Editing a minibinder against a methylated-DNA--protein-cysteine methyltransferase-related protein

The target is a methylated-DNA--protein-cysteine methyltransferase-related protein from Spirochaetales.

Target sequence: MTELTARIIEEIRAVPPGRVASYGEIARRAGNPRGARQVVRVLHSYSASCNLPWHRILGKDGKIRLPPGGGLEDQAALLSGEGIELKVSRNGEEIRVDMGRYGGITP

Starting binder sequence: MKLSEKFFEFLAERFGTQEAIFMFLYFIEFLSEVTGDESVEIDDFTPEELAKILSGEDFFGGGDEEDEEFAEKLLSAAKEFLEKEIKQ

The two are predicted to dock like this:
Amino acid sequence: MTELTARIIEEIRAVPPGRVASYGEIARRAGNPRGARQVVRVLHSYSASCNLPWHRILGKDGKIRLPPGGGLEDQAALLSGEGIELKVSRNGEEIRVDMGRYGGITP
Amino acid sequence: MKLSEKFFEFLAERFGTQEAIFMFLYFIEFLSEVTGDESVEIDDFTPEELAKILSGEDFFGGGDEEDEEFAEKLLSAAKEFLEKEIKQ
Repeated sequence: MTELTARIIEEIRAVPPGRVASYGEIARRAGNPRGARQVVRVLHSYSASCNLPWHRILGKDGKIRLPPGGGLEDQAALLSGEGIELKVSRNGEEIRVDMGRYGGITP
Repeated sequence: MKLSEKFFEFLAERFGTQEAIFMFLYFIEFLSEVTGDESVEIDDFTPEELAKILSGEDFFGGGDEEDEEFAEKLLSAAKEFLEKEIKQ
């Protein structure tokens, strides 16, 4: 595990239940401001072995990007179970987190 | 069925659902970074447009070399998927 990867893991772990962070925010806090894709690679490689809260990491606009039947409902259920209110579109196919309300990493 | 849903199913059939989740998220972050659009969606593009973006941009991005195989497998699969969609 590289030093950069270890810093990314630490920043992901810093997101407590009931809070969220963007991939870009995690990357910036870890010292690689253009490393949003690297955050996804770290979640892929280490989420299971390190029990990382992958569901708390979203895009900056707060939209759950996974498709219906392809993880959308799973991520939404995990976030809702932590007390996060979800904004659901009229047709029920778009689900968003208010990043202003639930965003930020506090120790 | 939407292009994004077809792509997710293609990835899930090849790699399993959990792998497909991370591959799908990686692809979205790639598109966001290369377009500069934080609200970008796969369904904003035709298969031809996505194939052009893949051929013209740095898919691997910055960071260290950990898990480069993940991005390599995704790139290969995405090219295959899009070639099939274009030939339809």

All structures and binding effects here are computed, and only experiments could confirm them.

What follows from changing the binder's Y to I at position 26 and E to Q at position 38? Y26, in helix 2, lies against the target's R37, V40 and R41, while E38, in a loop, forms a salt bridge with the target's K60.

Prediction: The mutant is predicted to weaken binding, so the start remains the parent sequence. I26 keeps the same neighbors, but neutral Q38 loses the salt bridge and a backbone hydrogen bond to the target's R65. The missing charge may matter.

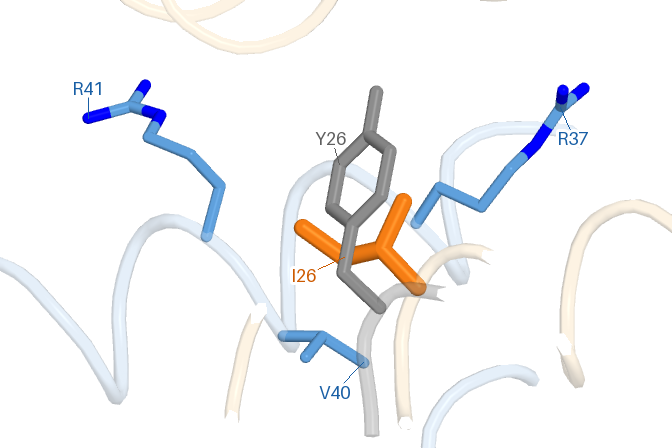
Y to I at position 26 near R37, V40 and R41, with the old side chain gray, the new one orange and target residues blue. These views use one predicted model apiece and draw its polar contacts as dashes; only those that persist from model to model count as bonds in the text.

How does the binder fare with E to F at position 41 and E to A at position 66? Loop residue E41 pairs with the target's K63, and E66, in helix 4, hydrogen bonds to the target's Y46.

Prediction: Binding is predicted to weaken, and both edits are dropped. F41 and A66 only graze the target, so the lost polar contacts probably go uncompensated.

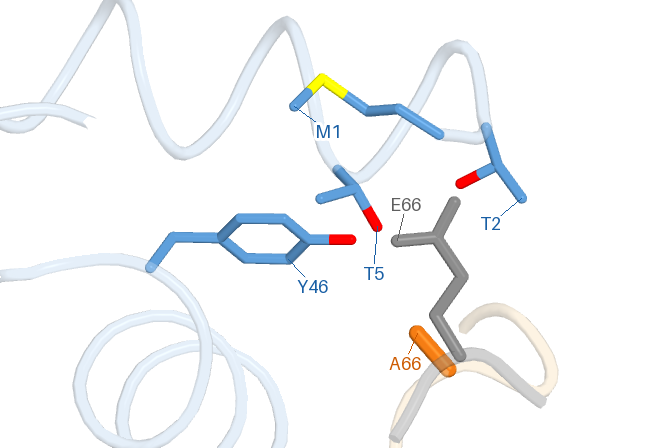
E to A at position 66, with the target's M1, T2, T5 and Y46.

What about three loop edits, K to S at position 2, E to D at position 38 and G to D at position 61? K2 and G61 skim the target's E93 and R37 respectively, and E38 pairs with its K60.

Prediction: This mutant is predicted to strengthen binding and becomes the parent sequence. S2 makes no lasting contact, D38 keeps the salt bridge, and the binder's D61 adds one to the target's R34, plus a backbone hydrogen bond to R37. An extra acid plausibly suits these arginines, though no edit is tested alone.

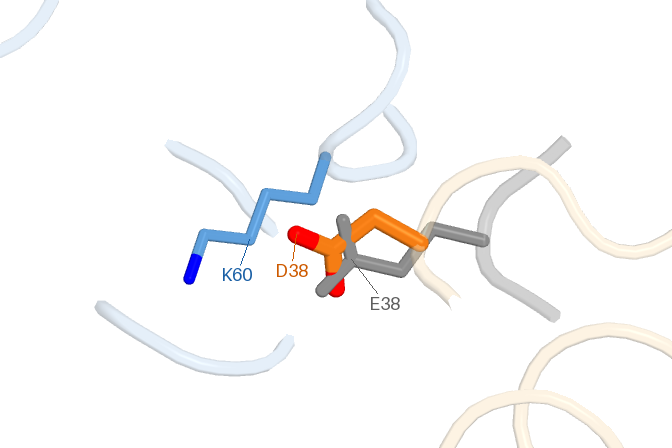
E to D at position 38, beside the target's K60.

What happens in helix 2 with E to D at position 19, Y to H at position 26 and S to V at position 32? E19 hydrogen bonds to the target's H44, Y26 rests on its R37 and R41, and S32 has no steady partner.

Prediction: The edits are predicted to strengthen binding, and all are carried forward. D19 retains its hydrogen bond and V32 stays out of contact. H26 keeps a ring against both arginines while adding a hydrogen bond to R41, a possible source of the gain.

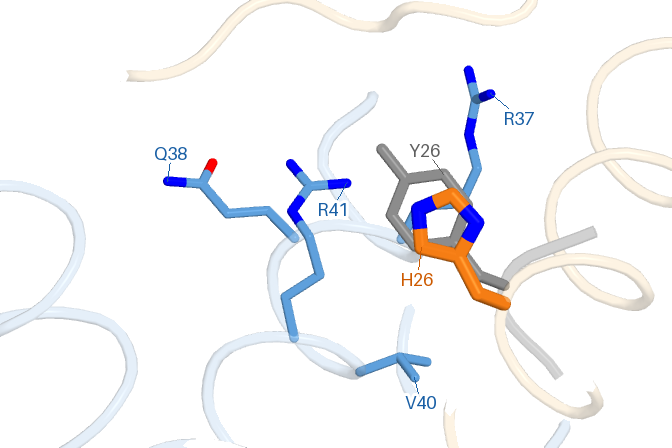
Y to H at position 26, among the target's R37, Q38, V40 and R41.

What is the effect of F to L at position 22, F to Y at position 24 and F to S at position 70? In helix 2, F22 covers the target's V40, L43 and H44, and F24 brushes its R65. F70, in helix 4, leans on the target's R41 and H44.

Prediction: Weaker binding is predicted, and the parent sequence stands. L22 shifts toward the target's S47 and W54, Y24 meets L66 and P67, and S70 hydrogen bonds to S45 but leaves R41. These new contacts may not repay the loss of aromatic rings around H44.

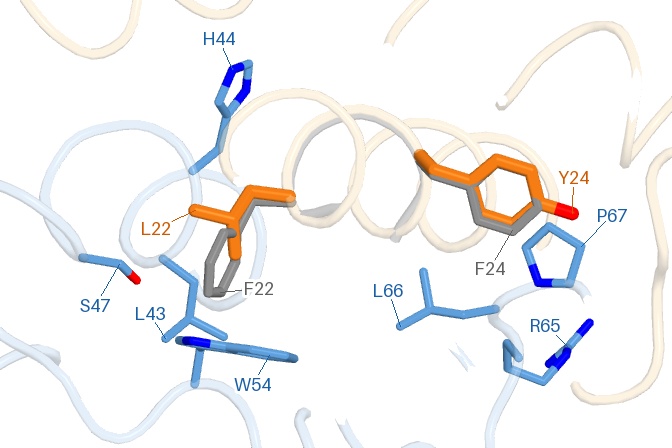
F to L at position 22 and F to Y at position 24, with the old binder overlaid on the new pose near the target's L43, H44, W54, L66 and P67.

Suppose helix 2 takes E to D at position 29 and E to Y at position 33: what then? E29 sits against the target's Y23, and E33 pairs with its R34.

Prediction: The pair is predicted to weaken binding greatly and is discarded. No reliable bound arrangement emerges, so new contacts cannot be read. Shortening one acid and removing the other may both contribute.

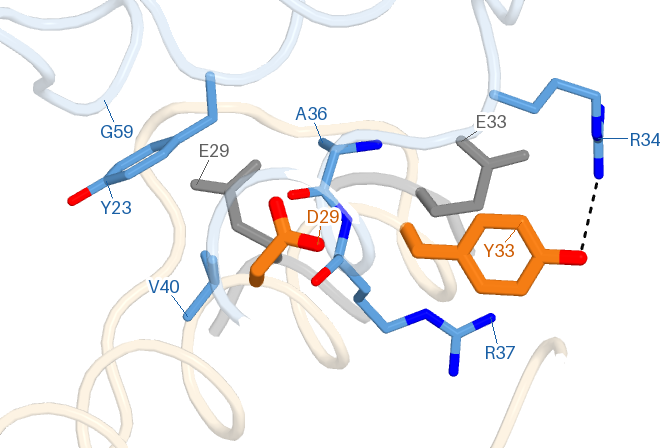
E to D at position 29 and E to Y at position 33, near the target's Y23, R34 and R37.

Where do F to Y at position 24 and E to P at position 41 lead? F24 just reaches the target's R65. The binder's E41 bridges to the target's K63 and R65, though it also lies near the acidic D61 and E94 there.

Prediction: They are predicted to weaken binding and are not kept. Y24 remains marginal, P41 loses contact, and the binder's V40 gives up its backbone hydrogen bond to R65. Besides removing the charge, proline may distort the loop.

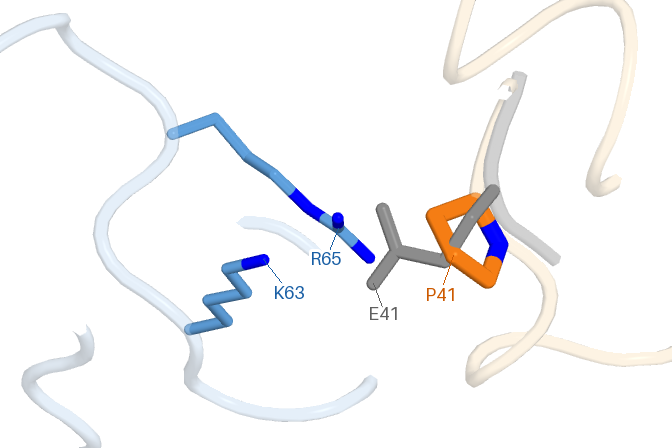
E to P at position 41, with the target's K63 and R65.

What comes of F to A at position 30, D to T at position 38 and V to F at position 40? F30, in helix 2, contacts the target's R37. In the loop, D38 pairs with the target's K60 and V40 bonds through its backbone to R65.

Prediction: Binding is predicted to weaken sharply, leaving the parent sequence in place. A30 still touches R37, and T38 and F40 make backbone bonds to R65, but the K60 salt bridge disappears. That loss and the smaller side chain against R37 are both plausible causes.

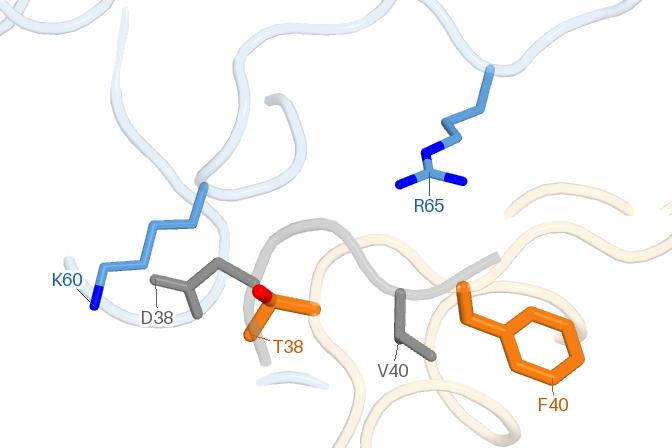
D to T at position 38 and V to F at position 40, by the target's K60 and R65.

How do E to K at position 33, E to D at position 41 and E to D at position 66 play out? E33 pairs with the target's R34, E41 with its K63 and R65, and E66 grazes its S45.

Prediction: The mutant is predicted to weaken binding substantially and is set aside. K33 puts a positive charge near the target's R37, the shorter D41 bridges only to K63, and D66 loses touch. Repulsion and reduced reach probably combine.

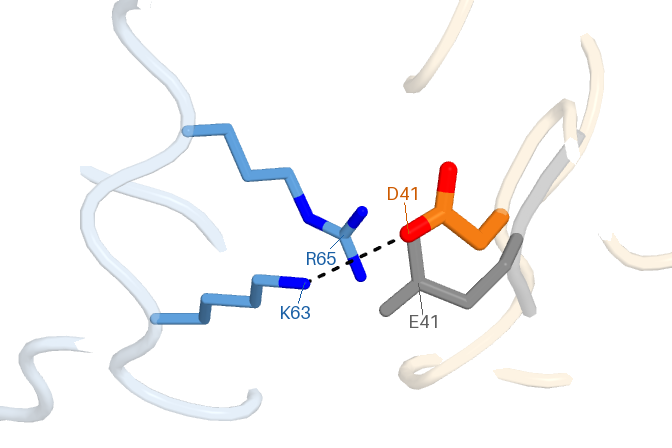
E to D at position 41, near the target's K63 and R65.

What should we expect from D to T at position 64 and A to L at position 71? Loop residue D64 skims the target's T2, and A71, in helix 4, has no stable target contact.

Prediction: Stronger binding is predicted, making this the parent sequence. T64 still skims T2, and L71 lightly meets the target's R37 and R41. Elsewhere, the binder's I21 and H26 settle against the target's L66 and V40, and its E66 hydrogen bonds to S45. The benefit may be indirect, since the edited residues touch so little.

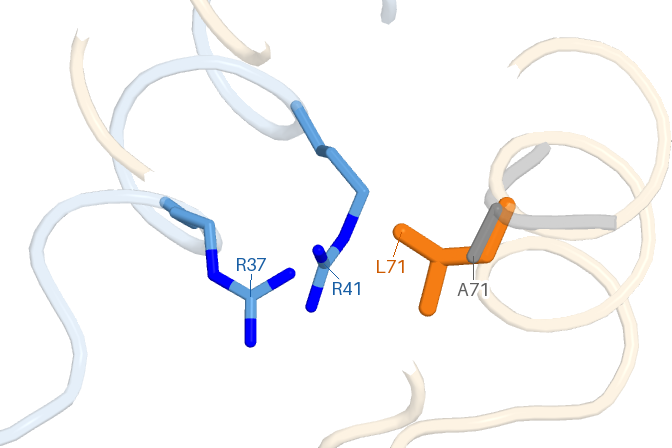
A to L at position 71, with the target's R37 and R41.

How does the design respond to I to F at position 28 and D to A at position 61? I28, in helix 2, lies along the target's R65, and the binder's D61 now forms salt bridges with the target's R37 and R41.

Prediction: These edits are predicted to weaken binding markedly, and neither is retained. F28 still meets R65, but A61 offers only a backbone bond to R37. Leaving the arginines without this acid is a likely cost, and the bulk of F28 may add to it.

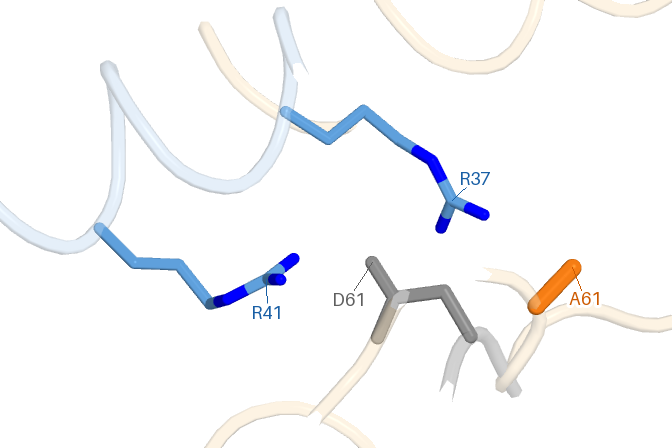
D to A at position 61, beside the target's R37 and R41.

What do D to N at position 58, D to N at position 67 and F to W at position 70 do? Loop residue D58 brushes the target's R37. In helix 4, D67 pairs with the target's R41, and F70 covers R41 and H44.

Prediction: They are predicted to weaken binding greatly, so the parent sequence is unchanged. N58 stays peripheral, and N67 touches R41 without a salt bridge. W70 gains a hydrogen bond to H44, which apparently cannot offset removing negative charge from beside the arginines.

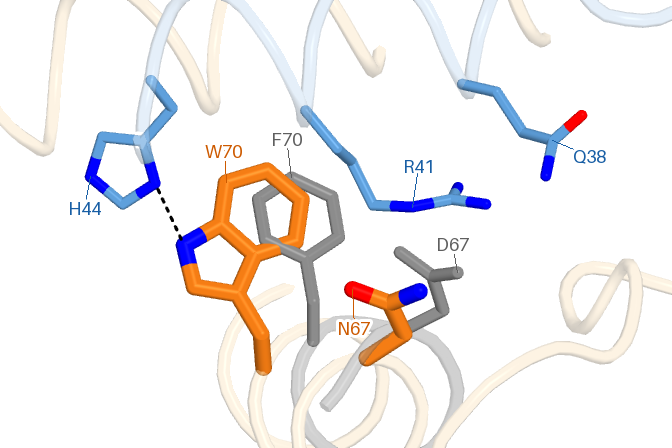
F to W at position 70 and D to N at position 67, near the target's Q38, R41 and H44.

What results from E to Q at position 5 and I to S at position 28? E5, in helix 1, has no regular partner, while I28 rests on the target's R65.

Prediction: The pair is predicted to strengthen binding and enters the parent sequence. Q5 reaches the target's P68, and S28 still meets R65. The binder's F22 gains contact with the target's W54, and F24 with L66 and P67. A smaller residue at 28 may let helix 2 sit closer, though Q5 could share the credit.

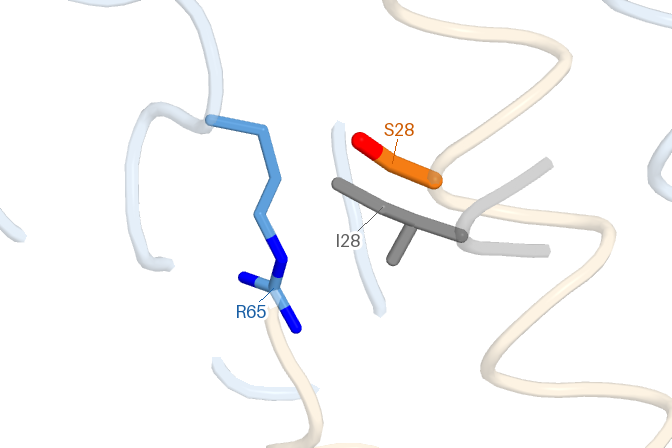
I to S at position 28, against the target's R65.

How about D to N at position 19 with F to L at position 70? D19 hydrogen bonds to the target's H44, and F70 spans its R41 and H44.

Prediction: The mutant is predicted to weaken binding and is not adopted. N19 preserves the hydrogen bond, but L70 reaches only H44. A flat ring may cover arginine and histidine better than leucine can, although the lost charge at 19 could also count.

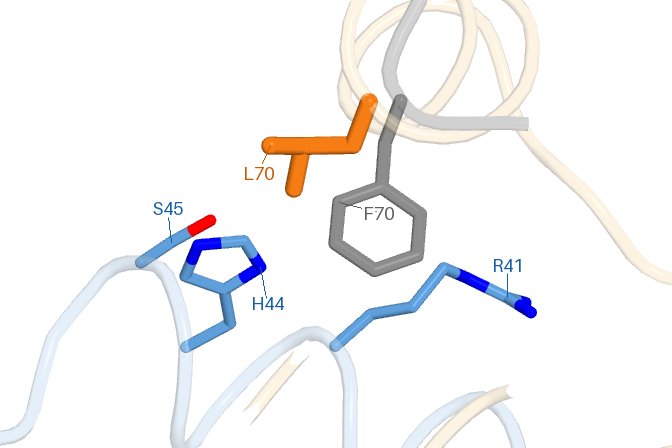
F to L at position 70, with the target's R41, H44 and S45.

What happens when helix 2 receives F to L at position 22, F to L at position 24 and E to L at position 29? F22 touches the target's L43, H44 and W54, F24 its L66 and P67, and E29 its Y23.

Prediction: Binding is predicted to weaken considerably, and the edits are dropped. L29 adds contact with the target's A36 and V40, but L22 retains only H44 and L24 only P67. The leucines seem too small to replace the rings.

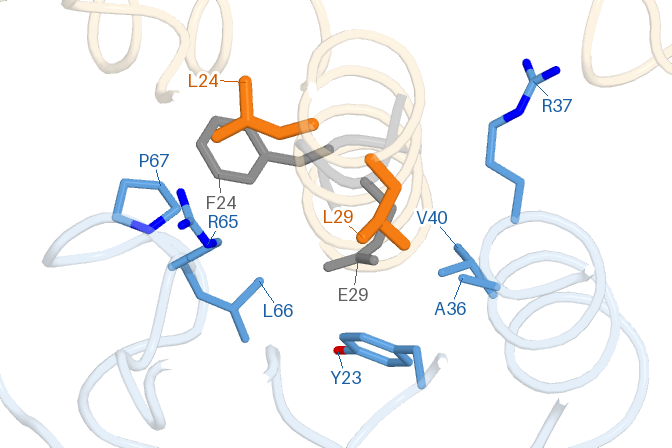
E to L at position 29 and F to L at position 24, near the target's Y23, A36, V40, L66 and P67.

What is the outcome of D to R at position 38, D to Q at position 61 and D to W at position 67? The binder's D38 pairs with the target's K60, D61 with R37 and R41, and D67 with R41.

Prediction: The mutant is predicted to weaken binding severely and is not carried forward. The new side chains still touch the target, with W67 spreading across R37, Q38 and R41, but none forms a salt bridge. Contact alone probably cannot replace complementary charge.

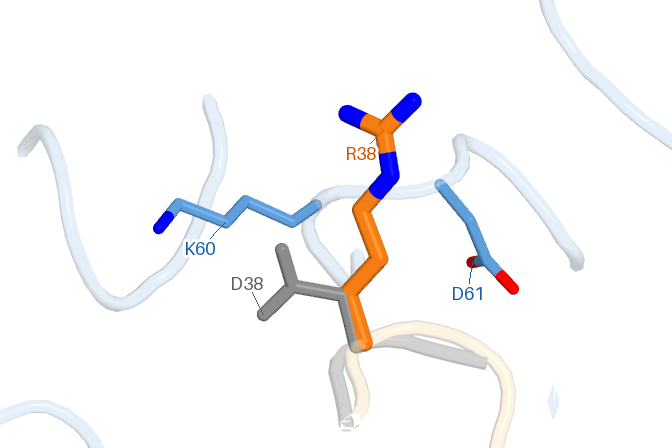
D to R at position 38, beside the target's K60 and D61.

The best design overall is the parent sequence established by the edits at positions 5 and 28. It is predicted to bind far more strongly than the start, with a confidently modelled interface.

Final binder sequence: MSLSQKFFEFLAERFGTQDAIFMFLHFSEFLVEVTGDDSVEIDDFTPEELAKILSGEDFFDGGTEEDEEFLEKLLSAAKEFLEKEIKQ

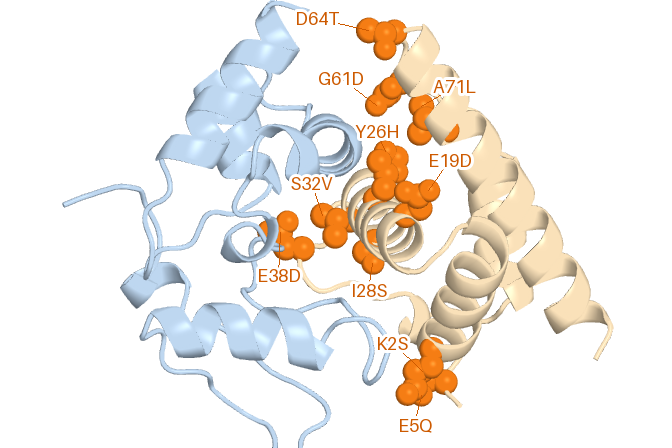
The final complex, with the target pale blue, the binder pale orange and side chains that differ from the start as orange spheres.

The predictions favor a binder that meets this target's positive residues with acids: E33, D61 and D67 facing the target's R37 and R41, D38 facing K60, and E41 facing K63. They also favor phenylalanine at binder position 22 against the target's L43, H44 and W54, at 24 against L66 and P67, and at 70 against R41 and H44. The binder's H26 offers R41 both a ring and a hydrogen bond, D19 bonds to H44, and a small S28 fits beside R65.

Designs fare worse in the predictions when they neutralize or reverse those acids, shorten E29 or E41, shrink the phenylalanines or enlarge position 28. Since every mutant combines edits, these preferences are inferences, best supported where they recur across mutants.